Variants of a helical minibinder against a putative pre-16S rRNA nuclease

The starting design is a 63-residue minibinder that lays two helices against its target, a bacterial putative pre-16S rRNA nuclease.

Target sequence: MRRGVRLGVDVGRARIGVARCDPDGLLATPLETVPRDADGDAHLRLLVELAAELDAIEFVVGHPLNLQGLATPSTDDAVGVAEALAAAGGPPVRLVDERLTTVSAAKQFRATGRKASRNRHVIDQAAAVVLLQDALDRERSSGTAPGTPLSATPPSD

Starting design: SRRERAIRRIVRRVQEFVEQNRRAAEEVVASSGSEEERRIAEEFLRALSAKFGAGAERLLRLL

Predicted structure:
């Protein structure tokens, strides 16, 4: 098991949920809700700042796919944010499959839009906590980090 | 010890996270006119409890 803080990132349309783990990678906890910057990249800069503050070794970004493993519009949005984040000068970015029941349930609940106001931030962060915890559990059991690392320099013509 | 206090603090944060999400989901169950929304909230509660109950117990066994 690698040592270091990971940041779990759940990309939403308006808000990004962020989780962190302890340096031993034992348990994910909620960290922050970051608003999307429709006109710029303020959300990317804030994520990089959070990673620097915590000495994070990696961003773990949820990869939303439908149950058949096919891309959806949410997939394109999340991958776009992840690629921009990989280019933003922070730690490496890894896309992790969100098709797990626990992640799906958290995202579906957030999508209902019926939240107690005193719990809004915790609900916004729930998918990020769940996806990060799952990634930690998989790495501990298999010895390798799950998902797909993003290339900071994609093969381009 | 310092290590024991750190582990207990992490477990408490997870328990609070789970409790806050449980309360939010129960509010939907109690107030929603939609059976679909209630079913989604109940599924979330089950998934959350299953995922984090084992994790918290694993950490407490390190004490």

On the binder's first helix, Ile10 and Val14 meet target Leu27 in a loop, while Phe17 reaches target Pro30, Val122, Ala126 and Val129. Binder Ala24, Ala25 and Val28 gather around target Phe109, together with Ile40, Ala41 and Phe44 from the second helix. Further along that helix, Phe52 rests against target Val129, Val130 and Gln133, and binder Lys51 and Arg58 form salt bridges with an acidic patch made of target Asp134 and Asp137. All structures and changes in binding described here are computed predictions, with nothing measured at the bench.

Each candidate is made from the parent sequence, meaning the best design at that point, and is compared with it.

1. The I10T candidate outperforms the starting design in silico by a wide margin. In the first helix, Ile10 sat against target Leu27, whereas the smaller, more polar threonine only grazes Leu27 and Thr29. Binder Phe52 and Ala56 now reach target Leu27, and binder Arg13 settles against target Pro30, although the salt bridges to target Asp137 are lost. Less bulk here may let the second helix approach the target loop. I10T is carried forward.

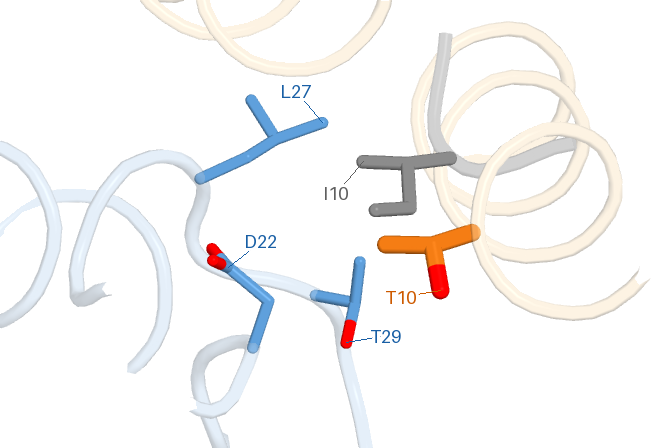
The I10T edit with target Asp22, Leu27 and Thr29, showing the old side chain in gray, the new one in orange and target residues in blue. The close-ups each come from a single predicted structure, whose polar contacts are dashed; only those that persist from model to model count as bonds in the text.

2. With E37V, the candidate comes out behind in the prediction. Glu37, in the binder's second helix, leaned on target Thr112, and the shorter valine finds no lasting partner. Elsewhere, binder Ala24 trades target Phe109 for Asn119, and binder Arg3 loses its salt bridge to target Asp24. The cost may lie in these wider shifts as much as in the valine itself. The parent sequence stays.

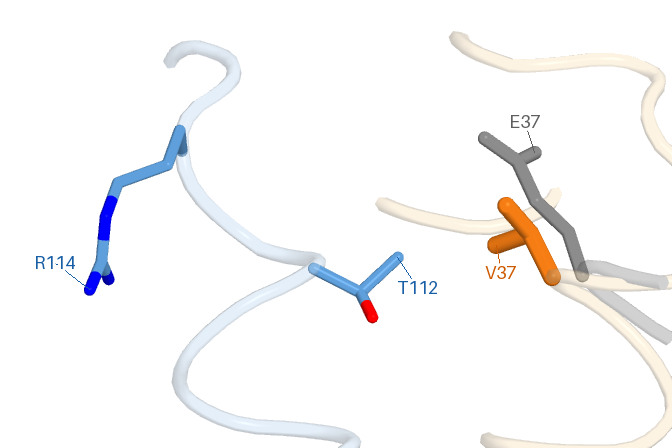
The E37V edit with target Thr112 and Arg114.

3. Pairing R13T with N21Q gives a candidate that underperforms heavily in silico. Binder Arg13 made a hydrogen bond to the backbone of target Pro30; threonine lies against target Thr29 and Pro30 without that bond. Further along the first helix, the longer Gln21 adds a hydrogen bond to the backbone of target Val122, while binder Ala56 leaves target Leu27. The effects of the two edits cannot be separated, and neither is kept.

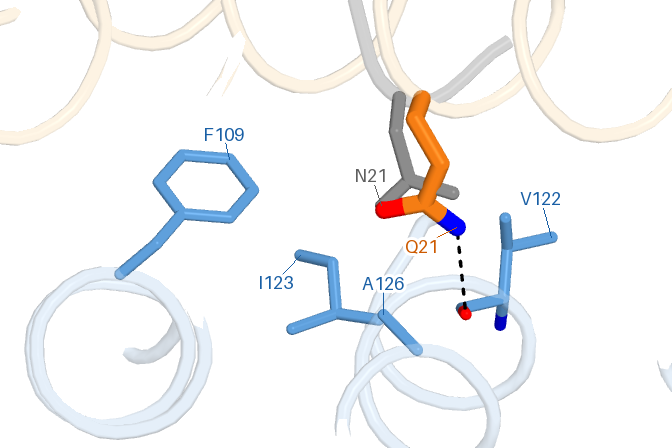
The N21Q edit with target Phe109, Val122, Ile123 and Ala126.

4. V14A and K51L together come out behind the parent sequence in the prediction. Binder Ala14 keeps target Leu27 but no longer reaches Thr29. Binder Lys51 ran along target Thr102 and Gln133 and formed a salt bridge with Asp134; leucine touches target Val130 and Gln133 but cannot pair with a charge. Removing a positive group beside the acidic patch is a plausible cost, though it is not isolated here. The pair is set aside.

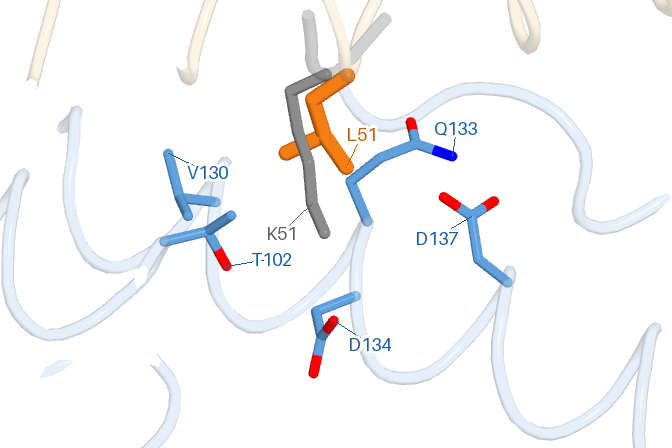
The K51L edit with target Thr102, Val130, Gln133, Asp134 and Asp137.

5. The candidate carrying R13T and E37V underperforms in silico. Binder Thr13 stays beside target Pro30 but lacks arginine's hydrogen bond to the backbone, and binder Val37 only brushes target Thr112. Binder Ala24 again parts from target Phe109, and binder Ala56 from target Leu27. The result resembles that of E37V alone, so the share due to R13T is unclear. The parent sequence is unchanged.

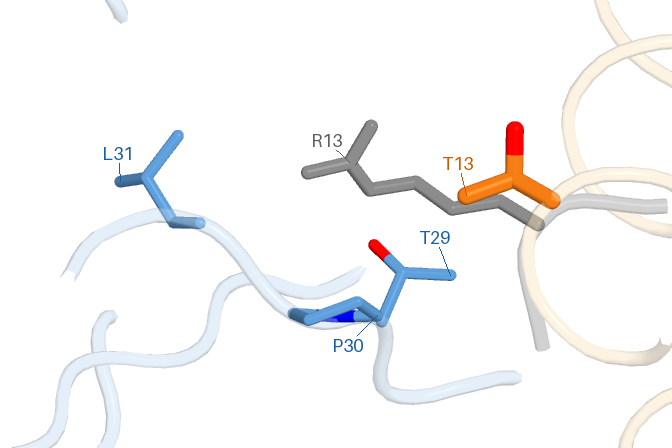
The R13T edit with target Thr29, Pro30 and Leu31.

6. R3F, S31D and R58V, made together, come out far behind in the prediction. In the parent sequence, binder Arg3 forms a salt bridge with target Asp24, binder Arg58 lies against target Leu26 and Arg140, and binder Ser31 has no consistent partner. The candidate cannot be placed reliably on the target, so there are no new contacts to interpret. Losing two arginines and adding an aspartate makes the binder more negative, which may suit the target's nearby aspartates poorly. None of the edits is retained.

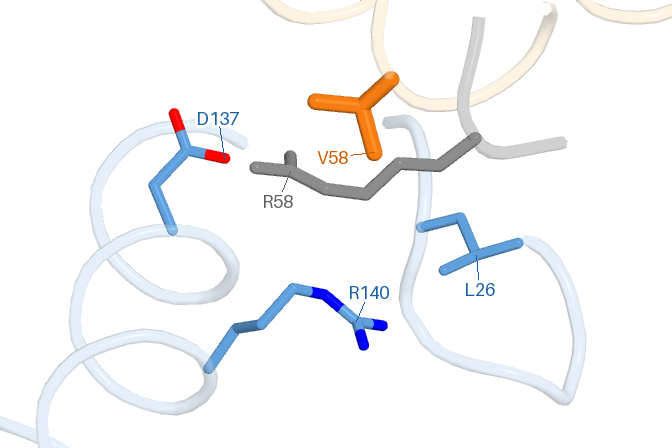
The R58V edit with target Leu26, Asp137 and Arg140.

7. On its own, F44H underperforms in silico by a large margin. Phe44, in the second helix, spanned target Ala105, Ala106, Phe109 and Ala126, and the smaller, more polar histidine keeps only Ala106 and Phe109. Distant contacts go too, including binder Ala56 with target Leu27 and binder Leu59 with target Asp22. With this parent's surrounding residues, the phenyl ring seems to help seat the helix on a nonpolar surface. Phe44 stays in the parent sequence.

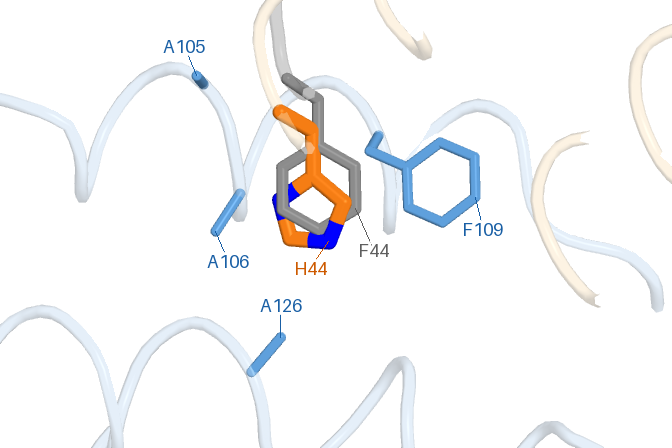
The F44H edit with target Ala105, Ala106, Phe109 and Ala126.

8. Combining A25D with L62K puts the candidate far behind in the prediction. Both new side chains form salt bridges, binder Asp25 with target Arg110 and binder Lys62 with target Asp24, which Leu62 had only skimmed. However, the contact between binder Ala25 and target Phe109 is gone, and binder Arg13 loses its hold on target Pro30. A charge beside the nonpolar cluster at Phe109 may cost more than the new pairs return. Both edits are dropped.

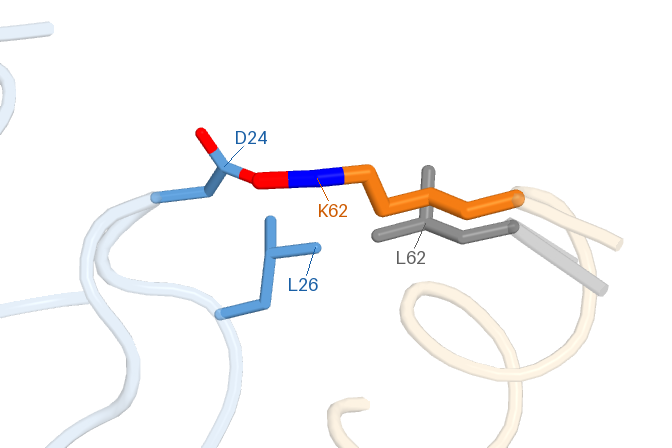
The L62K edit with target Asp24 and Leu26.

9. Combining V14A with F52L puts the candidate far ahead in the prediction. Both binder side chains shrink yet stay nonpolar and keep target Leu27. Ala14 gives up target Thr29, and Leu52 gives up target Val130 while holding Val129 and Gln133. Binder Thr10, Arg13 and Phe17 gain contact with target Leu27, Thr29 and Gln125, respectively, suggesting that less bulk lets the first helix sit closer. V14A also appeared in candidate 4, so the gain could come from F52L or from the combination. Both edits enter the parent sequence.

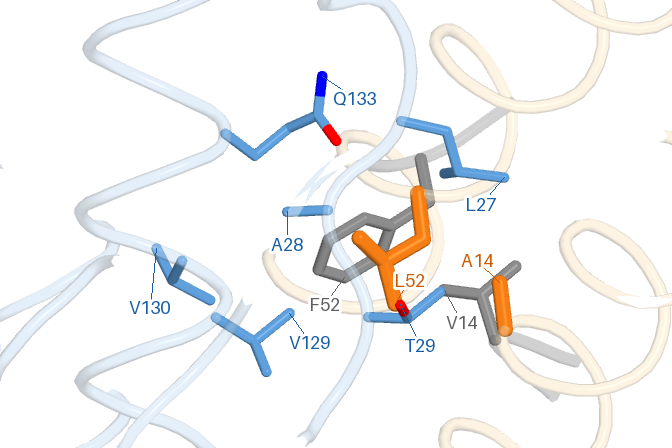
The F52L and V14A edits with target Leu27, Ala28, Thr29, Val129, Val130 and Gln133.

10. A candidate with E37V, F44H and A47V outperforms the parent sequence in silico. All three lie in the second helix. Val37 keeps the contact with target Thr112, and His44 holds target Ala105, Ala106 and Phe109 but not Ala126. Where Ala47 rested on target Thr102, valine lightly touches Thr102, Ala105 and Val130. Binder Val28 also gains target Gly113. E37V and F44H each did harm alone in the earlier parent, so Val47 or the edits at 14 and 52 may change how they fit; the contacts do not settle this. All three are carried forward.

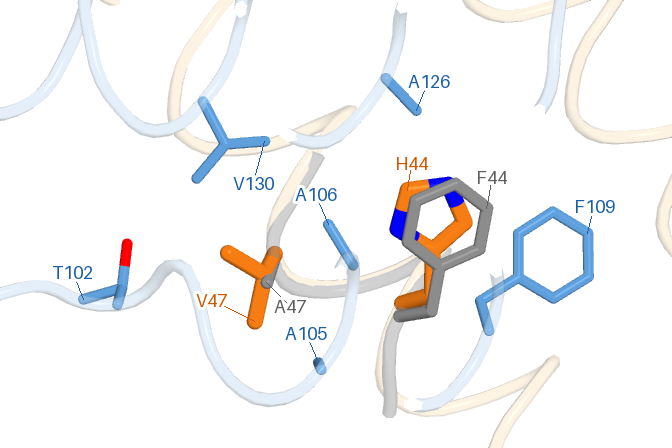
The F44H and A47V edits with target Thr102, Ala105, Ala106, Phe109, Ala126 and Val130.

11. R23E with H44F comes out about level in the prediction. Restoring binder Phe44 recovers the contact with target Ala126. Binder Glu23 loses arginine's faint touch on target Asn119, and the hydrogen bond from binder Glu27 to that residue also disappears. Unless the edits offset each other, either ring seems to serve at position 44 in this setting. The parent sequence keeps Arg23 and His44.

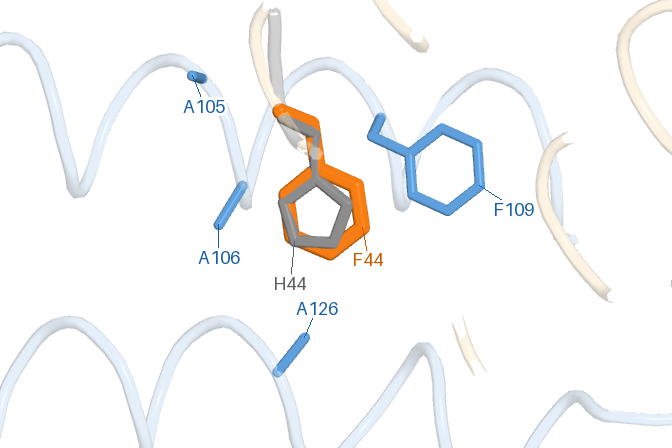
The H44F edit with target Ala105, Ala106, Phe109 and Ala126.

12. The I40K candidate roughly matches the parent sequence in silico. Binder Ile40 lay across Gln108, Phe109 and Thr112 on a target helix, and lysine retains only Gln108, while binder Val47 gains a firmer contact with target Ala105. Position 40 may be peripheral enough to accept a flexible, charged side chain while other residues cover target Phe109. The edit is not adopted.

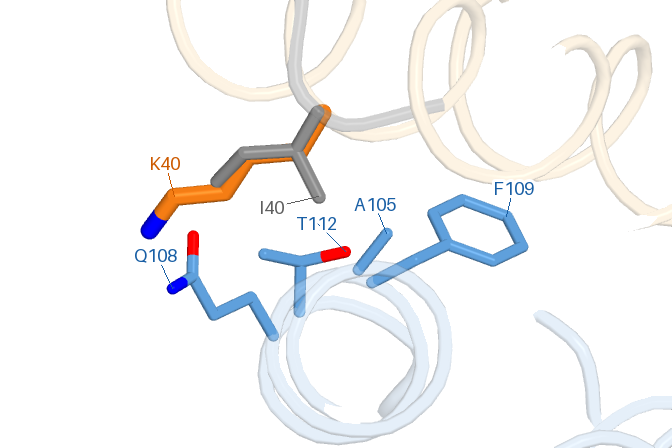
The I40K edit with target Ala105, Gln108, Phe109 and Thr112.

13. With F17M, G55F and A56F, the candidate underperforms severely in silico. Binder Phe17 bridged target Pro30 on a strand and Val122, Gln125, Ala126 and Val129 on a helix; methionine reaches only Thr29, Pro30 and Val129. In the second helix, Phe55 presses against target Leu26 and Leu27, which glycine hardly reached, and Phe56 loses alanine's contact with Leu27. Binder Leu52 also leaves target Val129 and Gln133. Both the missing ring at 17 and crowding at the loop could contribute. The parent sequence stands.

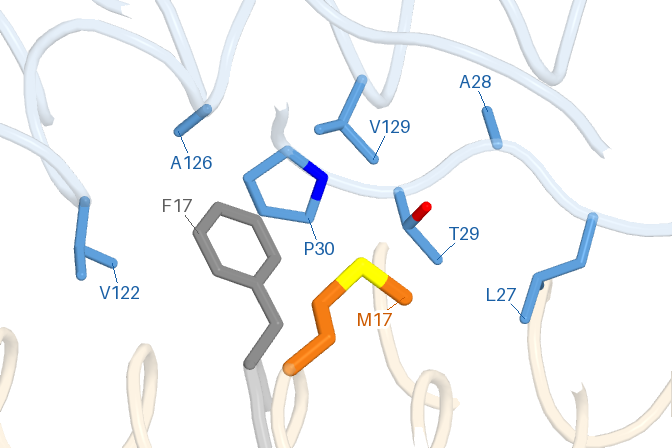
The F17M edit with target Leu27, Ala28, Thr29, Pro30, Val122, Ala126 and Val129.

14. E27N, I40H and A41L leave the prediction essentially unchanged. Binder Asn27 preserves the hydrogen bond to target Asn119 but not the contact with Ala116. Binder His40 gives up target Phe109 and Thr112 and makes a hydrogen bond to Gln108. Binder Leu41 meets target Phe109 as alanine did, while binder Ala25 and Val28 lose that ring, perhaps displaced by the larger side chain. Gains and losses may cancel, and the edits are not kept.

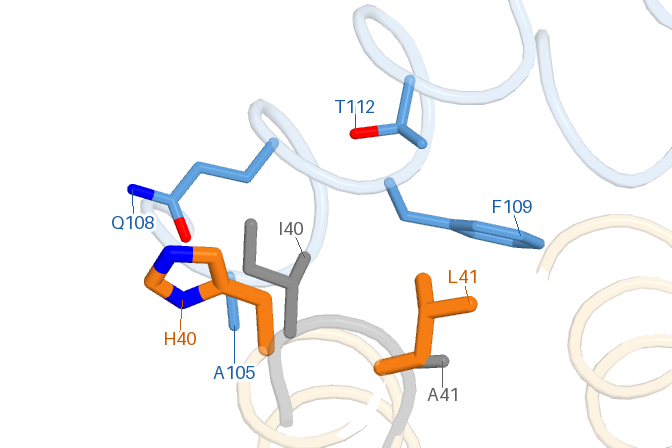
The I40H and A41L edits with target Ala105, Gln108, Phe109 and Thr112.

15. E27V alone performs on a par with the parent sequence in silico. Glu27, in the first helix, rested against Ala116 and made a hydrogen bond to Asn119 in a target loop. Valine cannot form that bond and only skims Asn119. The bond therefore appears to add little, as is common where water can compete for polar groups. Glu27 remains.

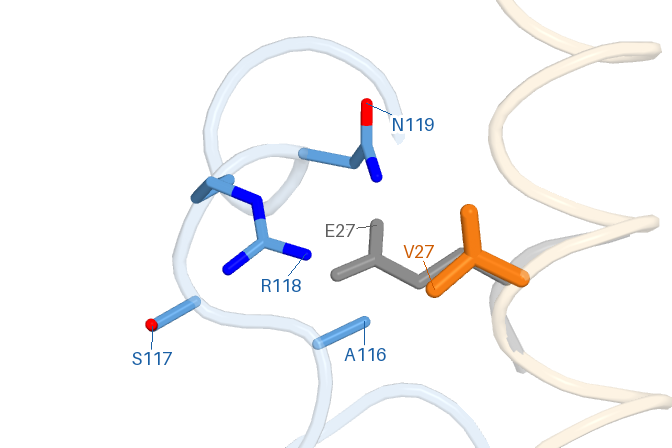
The E27V edit with target Ala116, Ser117, Arg118 and Asn119.

16. The candidate with R13T, G55A and R61A comes out neither ahead nor behind in the prediction. Binder Thr13 keeps target Thr29 and loses Pro30, but it also removes a positive charge near target Arg20, which may compensate. The added methyl group of binder Ala55 sits against target Leu27, and binder position 61 has no regular partner as either arginine or alanine. The parent sequence is retained.

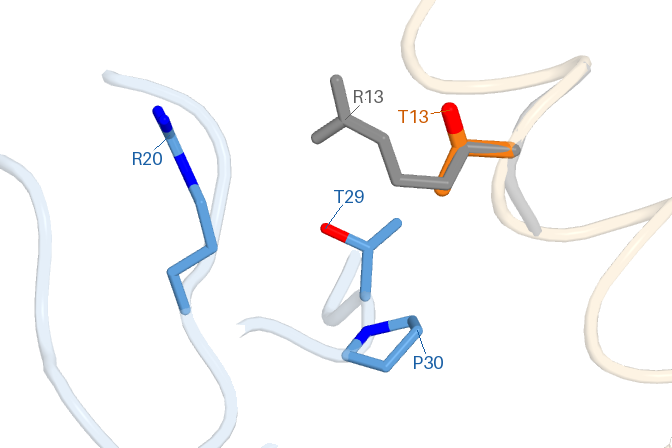
The R13T edit with target Arg20, Thr29 and Pro30.

17. V28I and L62A together run about even with the parent sequence in silico. Binder Ile28 holds target Phe109 and Gly113, as valine did, but not Thr112. Near the binder's C-terminus, Leu62 lay against target Asp24 and Leu26, and alanine keeps just a light touch on Leu26. These sites at opposite ends of the interface seem tolerant of changes in nonpolar size. Neither edit goes forward.

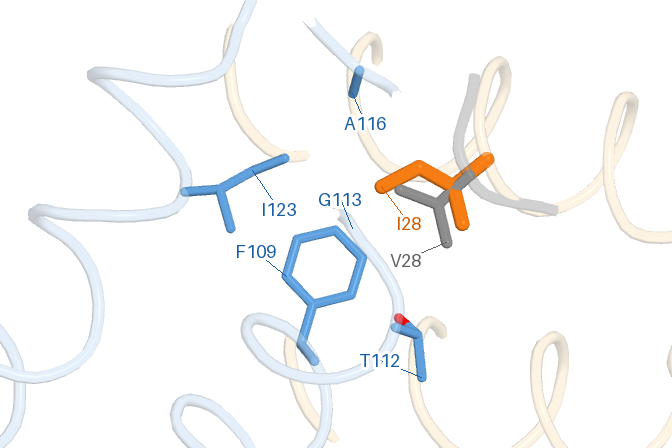
The V28I edit with target Phe109, Thr112, Gly113, Ala116 and Ile123.

18. R13T and N21Q, applied to the current parent sequence, make no clear difference to the prediction. Binder Thr13 touches target Thr29 without Pro30, and binder Gln21 replaces asparagine's glancing contacts with a hydrogen bond to the backbone of target Val122. The same pair was very costly in candidate 3. In this parent, binder Arg13 already lacks its backbone hydrogen bond and sits near target Arg20, so there may be less to lose by replacing it. The edits are not taken up.

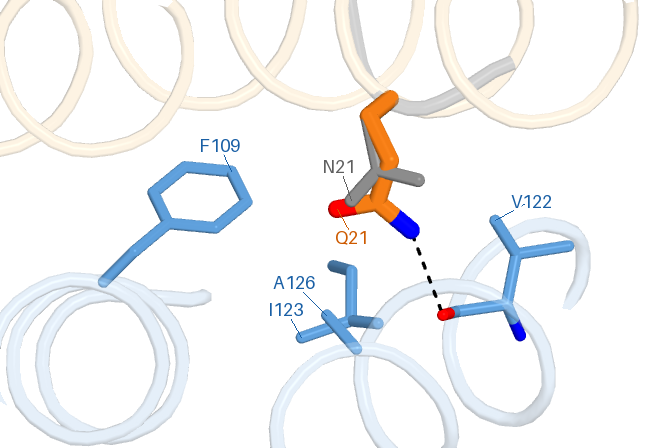
The N21Q edit with target Phe109, Val122, Ile123 and Ala126.

19. The R13H candidate is roughly tied with the parent sequence in silico. Histidine lies against target Thr29 and Pro30, as arginine did, and being mostly neutral it avoids the like charge near target Arg20. Since this brings no clear gain, the repulsion is probably minor. The parent sequence keeps Arg13.

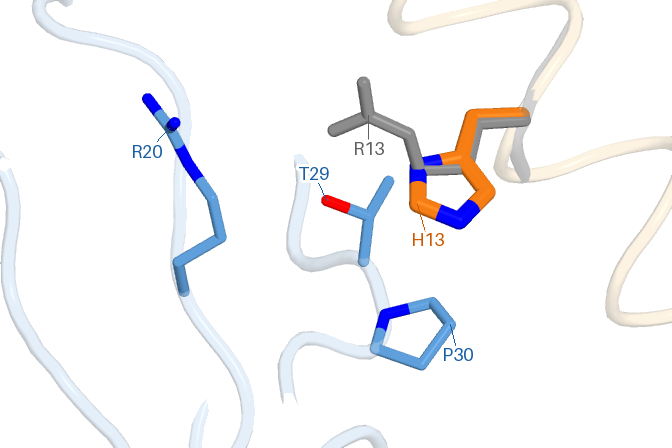
The R13H edit with target Arg20, Thr29 and Pro30.

The best design overall is candidate 10, which carries I10T, V14A, E37V, F44H, A47V and F52L. It comes out far ahead of the starting design in the prediction, and its interface is modelled with confidence.

Final design: SRRERAIRRTVRRAQEFVEQNRRAAEEVVASSGSEEVRRIAEEHLRVLSAKLGAGAERLLRLL

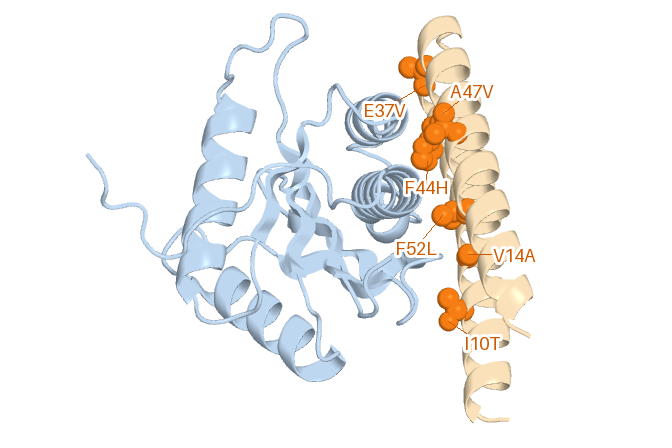
The whole final complex, with the target in pale blue, the binder in pale orange and the side chains that differ from the start as orange spheres.

Against this target, the predictions favor modestly sized side chains around target Leu27. The large gains come with threonine at binder position 10 and with alanine at 14 paired with leucine at 52, while binder Ala56 and Leu59 complete that patch. Every leading design also keeps an aromatic ring at binder position 17, between target Pro30 and the helix bearing Val122 and Val129, although that ring is never changed alone.

Around target Phe109, the favored arrangement is small nonpolar residues at binder positions 24, 25, 28 and 41 and a ring at 44, with histidine serving there only alongside the other final edits. Binder Lys51 and Arg58 supply positive charge opposite target Asp134 and Asp137, and binder Arg3 does so opposite target Asp24. In the final setting, binder positions 13, 27 and 40 accept quite different side chains with little predicted effect.

The predictions disfavor candidates that put a charge at binder position 25, crowd 55 and 56 with large rings while removing the ring at 17, or strip the positive residues facing the target's aspartates, though each of these warnings rests on combined edits. An added salt bridge or hydrogen bond does not by itself raise predicted affinity, and an edit is best judged again once the residues around it have changed.